Scientist: A lone phenylalanine is the only aromatic residue at this site on the target, a HesA/MoeB/ThiF family protein from Thermosipho.

The target sequence is MIFDCLDNIEGRLILDDLSHKLNIPLIHGAVERFFGQITVILPNVTKSLLNILKGYVFPTTPQVFPPAVLITASFQVLEAIKILSGNLEDALVNKLLFFDLQDNYFETIRI

The starting minibinder, our first baseline, is MSEFEEIERMLREAAEEGNAAGLAAAIAYAQYVVVKKGLSKEEIEKLAKIISKVLTEYIKREFS

Backbone model:
């Protein structure tokens, strides 16, 4: 599986392409200050990363905020554990977890 | 020693110790390296393979 720990759309698209070419899961994580999001991309099962990000404007000047980065990384490790232990039904497949740490807000939505 | 070698070392040490917080910190450091250095496509793919290899080995060892 591939972990998306990048901070820009160009790098993320490179990883999405690699995931599809190798037919392996991509664990997407993105952070902007207090905001974070996580989802799992399964080639030919879920929408591609590009399609998920379609209709959203993602900031091109991300700021690194260590607590948000660590929380996002922790969720990505958890998704990897779910997938590799055979618990795919518990993973963020066709779901997006996002959070806003300014308000301690966490939500999972279906995508 | 390259930053990729350091990221791999950090990941392997955390994995060997069973240190989940250390794994998250190594991934966060990899993100810092990406921001600081502006990696090429080849470097991004290499970094992704390093992280994938170490975490897959760790999780299979600990949870299978």
């Amino acid at each position: 599986m591939i972990f998306d720990c990048l901070d820009n759309i160009e790098g993320r698209l490179i990883l999405d392409d690699l995931s599809h070419k190798l037919n392996i899961p991509l664990i997407h994580g993105a952070v902007e200050r207090f905001f974070g999001q996580i989802t799992v991309i399964l080639p030919n099962v879920t929408k591609s990363l590009l399609n998920i990000l379609k209709g959203y404007v993602f900031p091109t000047t991300p700021q690194v905020f260590p607590p948000a980065v660590l929380i996002t990384a922790s969720f990505q490790v958890l998704e990897a554990i779910k997938i590799l232990s055979g618990n795919l039904e518990d993973a963020l497949v066709n779901k997006l977890l996002f959070f806003d740490l300014q308000d301690n807000y966490f939500e999972t939505i279906r995508i | 020693m390259s930053e990729f070698e350091e990221i791999e070392r950090m990941l392997r040490e955390a994995a060997e110790e069973g240190n989940a917080a250390g794994l998250a910190a190594a991934i966060a450091y990899a993100q810092y390296v990406v921001v600081k250095k502006g990696l090429s496509k080849e470097e991004i793919e290499k970094l992704a393979k390093i992280i994938s290899k170490v975490l897959t080995e760790y999780i299979k060892r600990e949870f299978s």

Colleague: However plausible they sound, the structures and binding effects here are all computed, not measured. The starting design has no reliably predicted position on the target.

Scientist: Is it correct that the T56E variant is predicted to outperform the baseline?

Colleague: No, it is on par, so we leave it. Binder position 56, in helix 3, gains a negative charge, but placement remains uncertain.

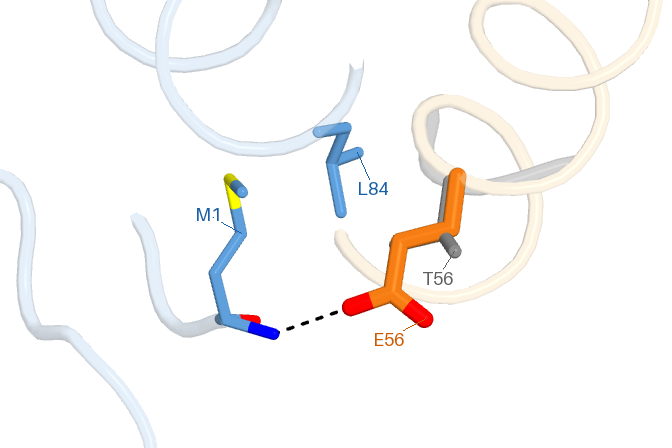
T56E near target Met1 and Leu84, with the old side chain gray, the new one orange and target residues blue. Each close-up shows one of several predicted models, with close polar atoms joined by dashes; a bond that most other predictions lack is treated as absent in the text.

Scientist: After Q31F/E45G, how well is it expected to bind?

Colleague: Probably less well, so both are dropped. Helix 2 gains an aromatic ring and helix 3 a glycine, which can destabilize helices. Without a trustworthy pose, no contact explains the loss.

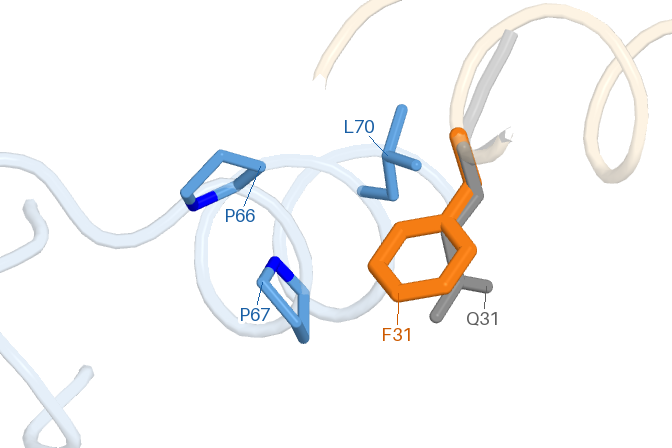
Q31F near target Pro66, Pro67 and Leu70, with the old binder overlaid on the new pose.

Scientist: Your verdict on A24V/F63L: tighter, looser or the same?

Colleague: Predicted the same, and neither is kept. A larger hydrophobic side chain in helix 2 and a smaller one in helix 3 leave the pose unresolved.

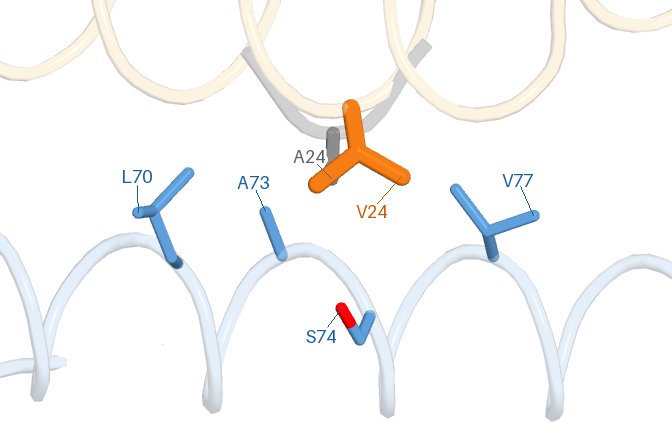
A24V beside target Leu70, Ala73, Ser74 and Val77.

Scientist: Does A24L/L55R outperform the baseline?

Colleague: No, it is predicted to underperform and is discarded. Putting a charge at a hydrophobic position in helix 3 may be costly, but the two edits are inseparable and the placement still unclear.

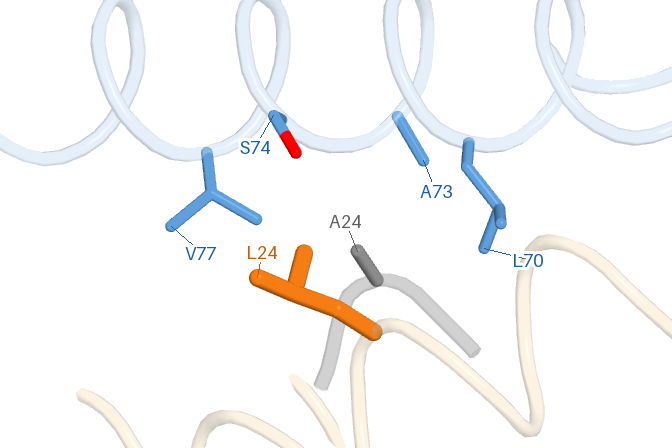
A24L beside target Leu70, Ala73, Ser74 and Val77.

Scientist: How well does it bind after I27L?

Colleague: Probably better, and this becomes the baseline. The model now settles on a pose, with binder Leu27 in helix 2 against target Phe3 and Ala73. Leucine branches farther from the backbone than isoleucine, which may suit that hydrophobic space.

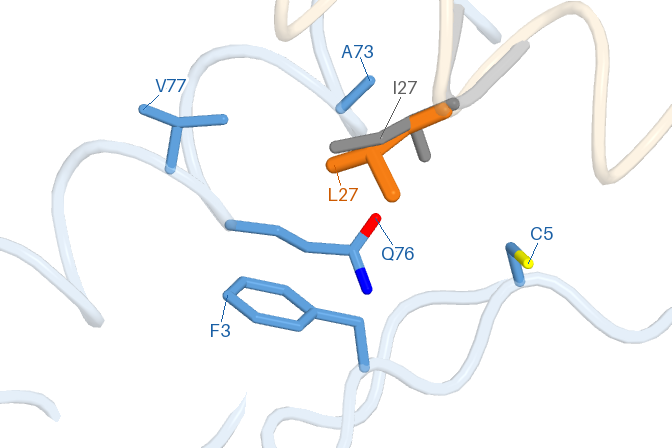
I27L among target Phe3, Cys5, Ala73, Gln76 and Val77.

Scientist: And the verdict on V34A/L55V?

Colleague: Tighter in the prediction, so both carry forward. Binder Val34 rests on target Leu6, whereas alanine only grazes it and Cys5. Position 55 keeps target Phe3, and binder Leu27 trades target Ala73 for Cys5. Smaller side chains may let the helices seat better, though neither edit can claim the credit.

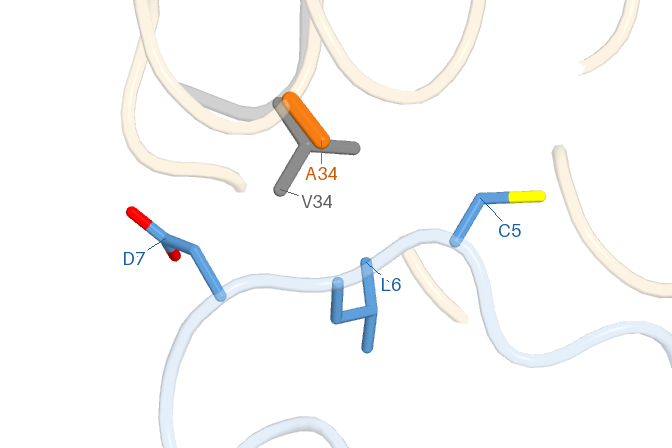
V34A near target Cys5, Leu6 and Asp7.

Scientist: Would L27F/A30S beat that baseline?

Colleague: No, it is predicted to be far worse, and we keep Leu27 and Ala30. The pose becomes unreliable, along with the leucine's hold on target Phe3 and Cys5. The ring may be too bulky, though serine at 30, where alanine has no lasting target contact, could also weaken helix 2.

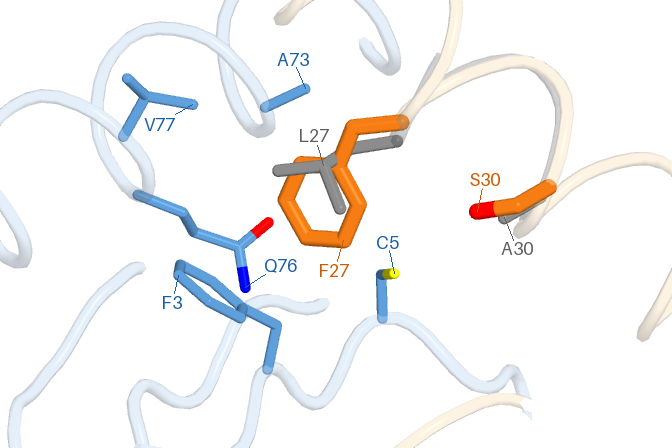
L27F/A30S with target Phe3, Cys5, Ala73, Gln76 and Val77.

Scientist: What about binding after V35A/F63Y?

Colleague: Probably better, and both join the baseline. Binder Val35 meets target Asp7 and Val64, while alanine just brushes Asp7. Tyr63 lies against target Ile81, as the phenylalanine does. Less hydrophobic bulk beside an acid might help, as might the added hydroxyl.

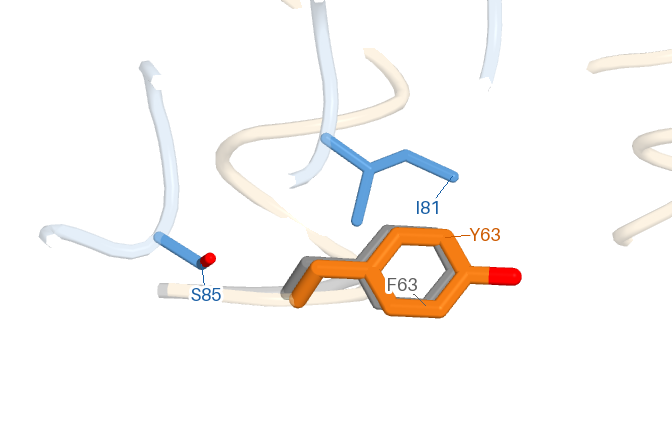
F63Y beside target Ile81 and Ser85.

Scientist: Is A21V tighter, looser or the same?

Colleague: Looser, as modelled, so binder Ala21 stays. Neither side chain steadily engages the target, yet binder Ala24 loses target Ser74. Valine favors helices less than alanine and may disturb helix 2.

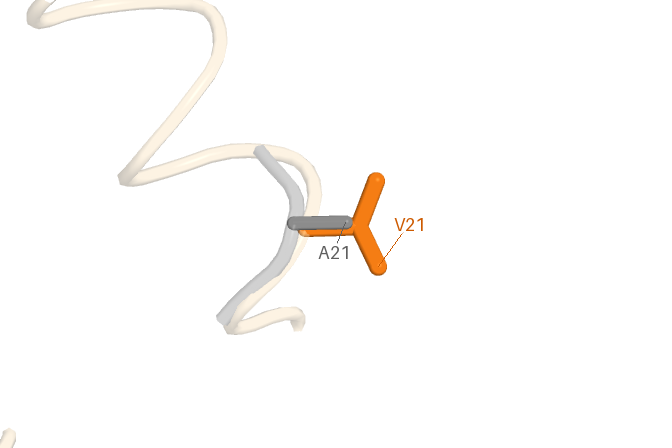
A21V, with no target residue close enough to draw.

Scientist: Is it right to say A20L outperforms the baseline?

Colleague: Yes, by prediction, and it is kept. Binder Ala20 in helix 2 has no stable partner, but leucine reaches target Ile81. The extra length plausibly covers more hydrophobic surface.

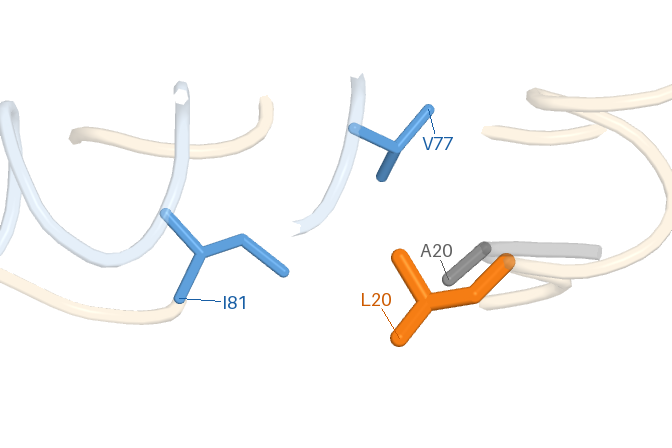
A20L beside target Val77 and Ile81.

Scientist: How does binding look after L23I/A24I/K36E?

Colleague: Probably better, so all three carry forward. Binder Ile24 keeps alanine's contacts with target Ala73 and Ser74 and adds Val77. Position 23 still skims Val77, and 36 stays clear of the target. Binder Leu20 shifts from target Ile81 to Val77, and Leu27 loses target Cys5. Fuller coverage of Val77 could explain the gain, but no edit is isolated.

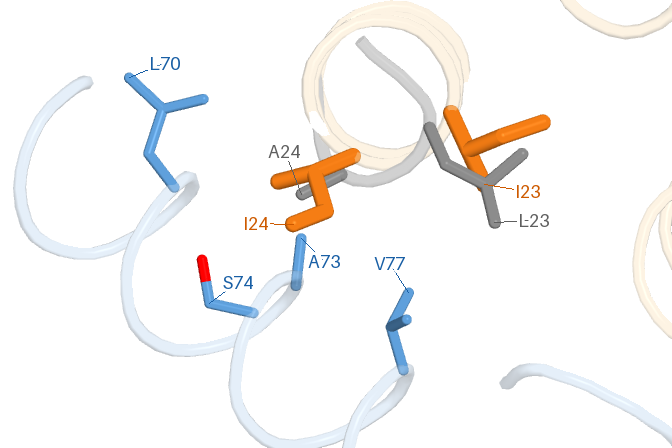
A24I/L23I with target Leu70, Ala73, Ser74 and Val77.

Scientist: Your call on Q31N/I59V?

Colleague: The same predicted binding, so the baseline stands. Binder Asn31 retains target Cys5 and Val69 and adds a hydrogen bond to the Cys5 backbone, while binder Leu27 regains Cys5. The shorter Val59 keeps target Ile81 and Leu84 but loses Ala80. Gains and losses may cancel.

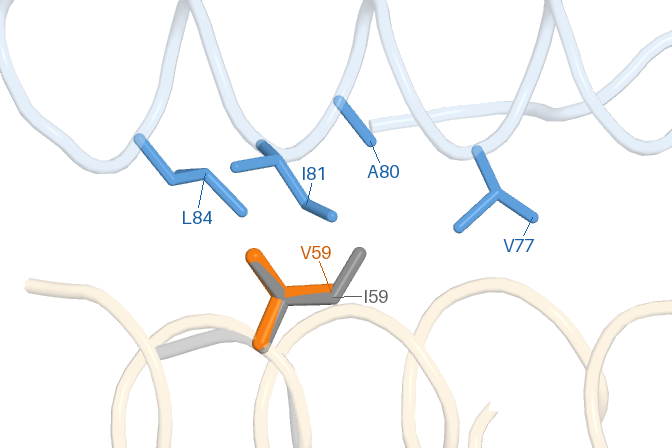
I59V with target Val77, Ala80, Ile81 and Leu84.

Scientist: Does I44W/A48K/V55L come out ahead?

Colleague: No, it falls far behind in the prediction and is rejected. In the baseline's helix 3, Ile44 nestles against target Leu6, Ile14 and Leu15, Ala48 lightly meets target Ile2, Leu15 and Leu18, and Val55 touches target Phe3. The variant has no dependable pose. Leu55 is compatible with an earlier pose, so I suspect tryptophan's bulk or lysine's length and charge.

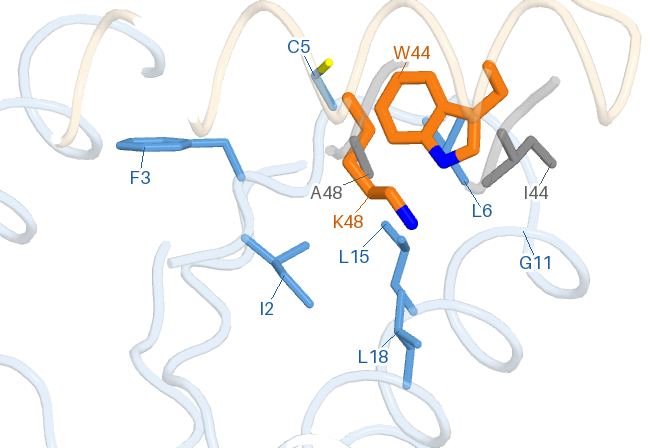
I44W/A48K among target Ile2, Phe3, Cys5, Leu6, Gly11, Leu15 and Leu18.

Scientist: How well does it bind with I44L?

Colleague: Probably less well, so Ile44 stays. Leucine keeps target Leu6, Ile14 and Leu15 and even adds Gly11, but binder Leu20 loses target Val77. The different branching may shift the whole binder, so an extra local contact need not help.

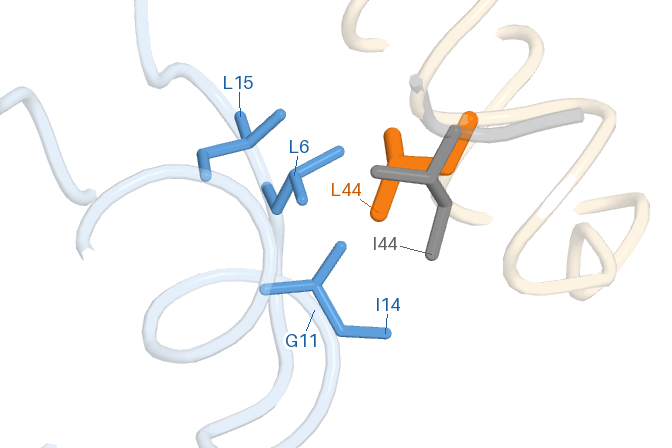
I44L among target Leu6, Gly11, Ile14 and Leu15.

Scientist: What is the verdict on Q31T/I44L?

Colleague: Predicted looser, and neither is adopted. Binder Thr31 meets target Cys5 and Val69 as glutamine does, while Leu44 holds target Leu6 but loses Ile14 and Leu15. That again suggests leucine fits this patch less well.

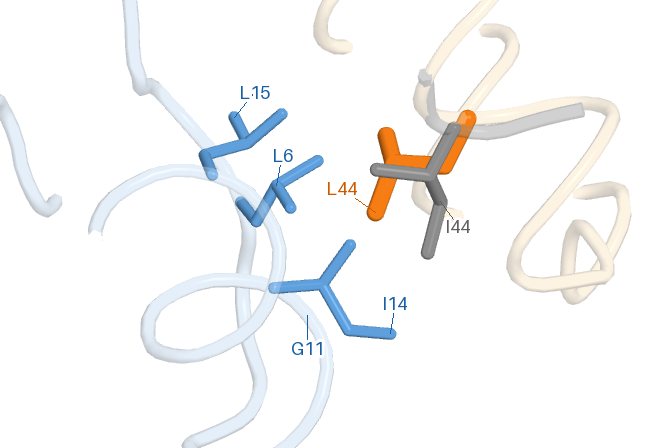
I44L, in the Q31T/I44L variant, with target Leu6, Gly11, Ile14 and Leu15.

Scientist: Does Q31T alone outperform the baseline?

Colleague: No, it is predicted on par and is not kept. Threonine retains target Val69 but loses Cys5, while binder Ala34 and Ala35 settle against target Leu6 and Asp7, respectively. This points to I44L as the previous variant's liability.

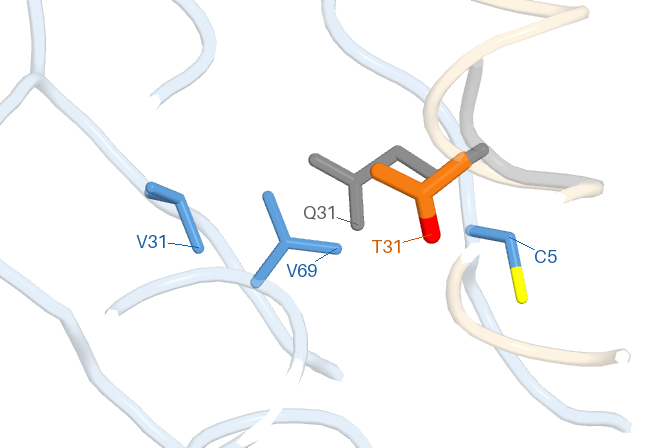
Q31T near target Cys5, Val31 and Val69.

Scientist: And how well does it bind after A26G/Q31T?

Colleague: Probably about as well, leaving the baseline unchanged. Binder position 26 has no persistent target contact either way, which may be why glycine is tolerated. Thr31 keeps target Cys5 and Val69, and binder Ala35 leans on target Asp7.

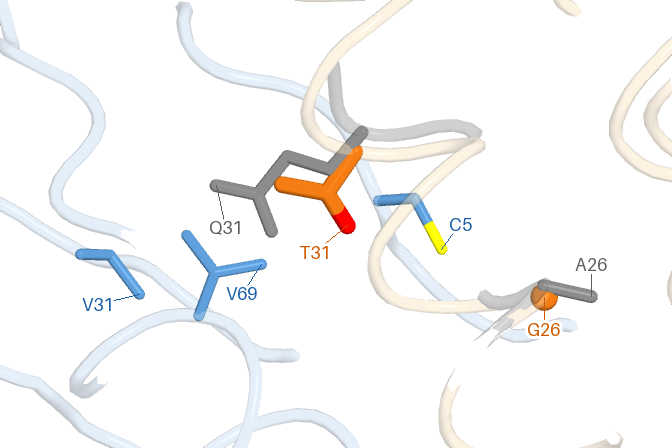
Q31T/A26G with target Cys5, Val31 and Val69.

Scientist: Which design is best overall?

Colleague: The one carrying A20L/L23I/A24I/I27L/V34A/V35A/K36E/L55V/F63Y. It is predicted to bind far better than the start, with a confidently modelled interface.

Its sequence is MSEFEEIERMLREAAEEGNLAGIIAALAYAQYVAAEKGLSKEEIEKLAKIISKVVTEYIKREYS

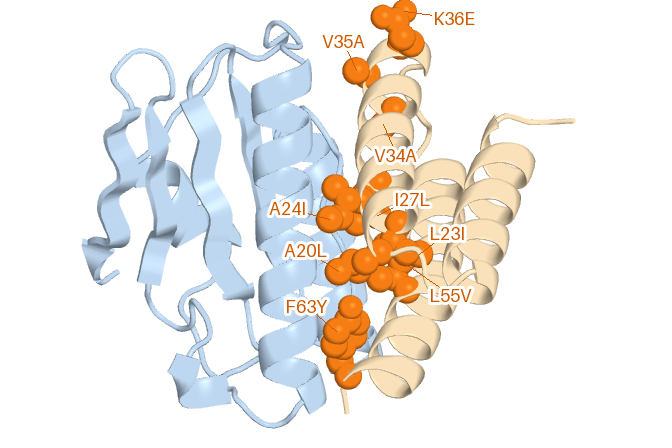
The final complex, with the target pale blue, the binder pale orange and side chains that differ from the start as orange spheres.

Scientist: So what does this target want from a binder?

Colleague: The predictions favor medium-sized hydrophobic side chains along two helices. In binder helix 2, Leu27 meets target Phe3, Leu20 and Ile24 cover target Val77, and Ala28 touches target Leu70. In helix 3, Ile51 and Val55 also meet target Phe3, Ile44 sits on target Leu6, Ile14 and Leu15, and Ile59 and Tyr63 share target Ile81.

Polar residues contribute too: binder Ser52 and Thr56 hydrogen-bond to the backbone of target Met1. Binder position 31 appears to accept glutamine, asparagine or threonine, and alanine suits 34 and 35, at least alongside their companion edits. Binder Lys41 touches target Ile14 but lies near the like charge of target Lys21, a possible weakness that no variant tests.

The predictions argue against valine at binder position 21 and leucine at 44. They also caution against aromatic bulk at 27 or 44 and positive charge at 48 or 55, though that evidence comes only from combined edits.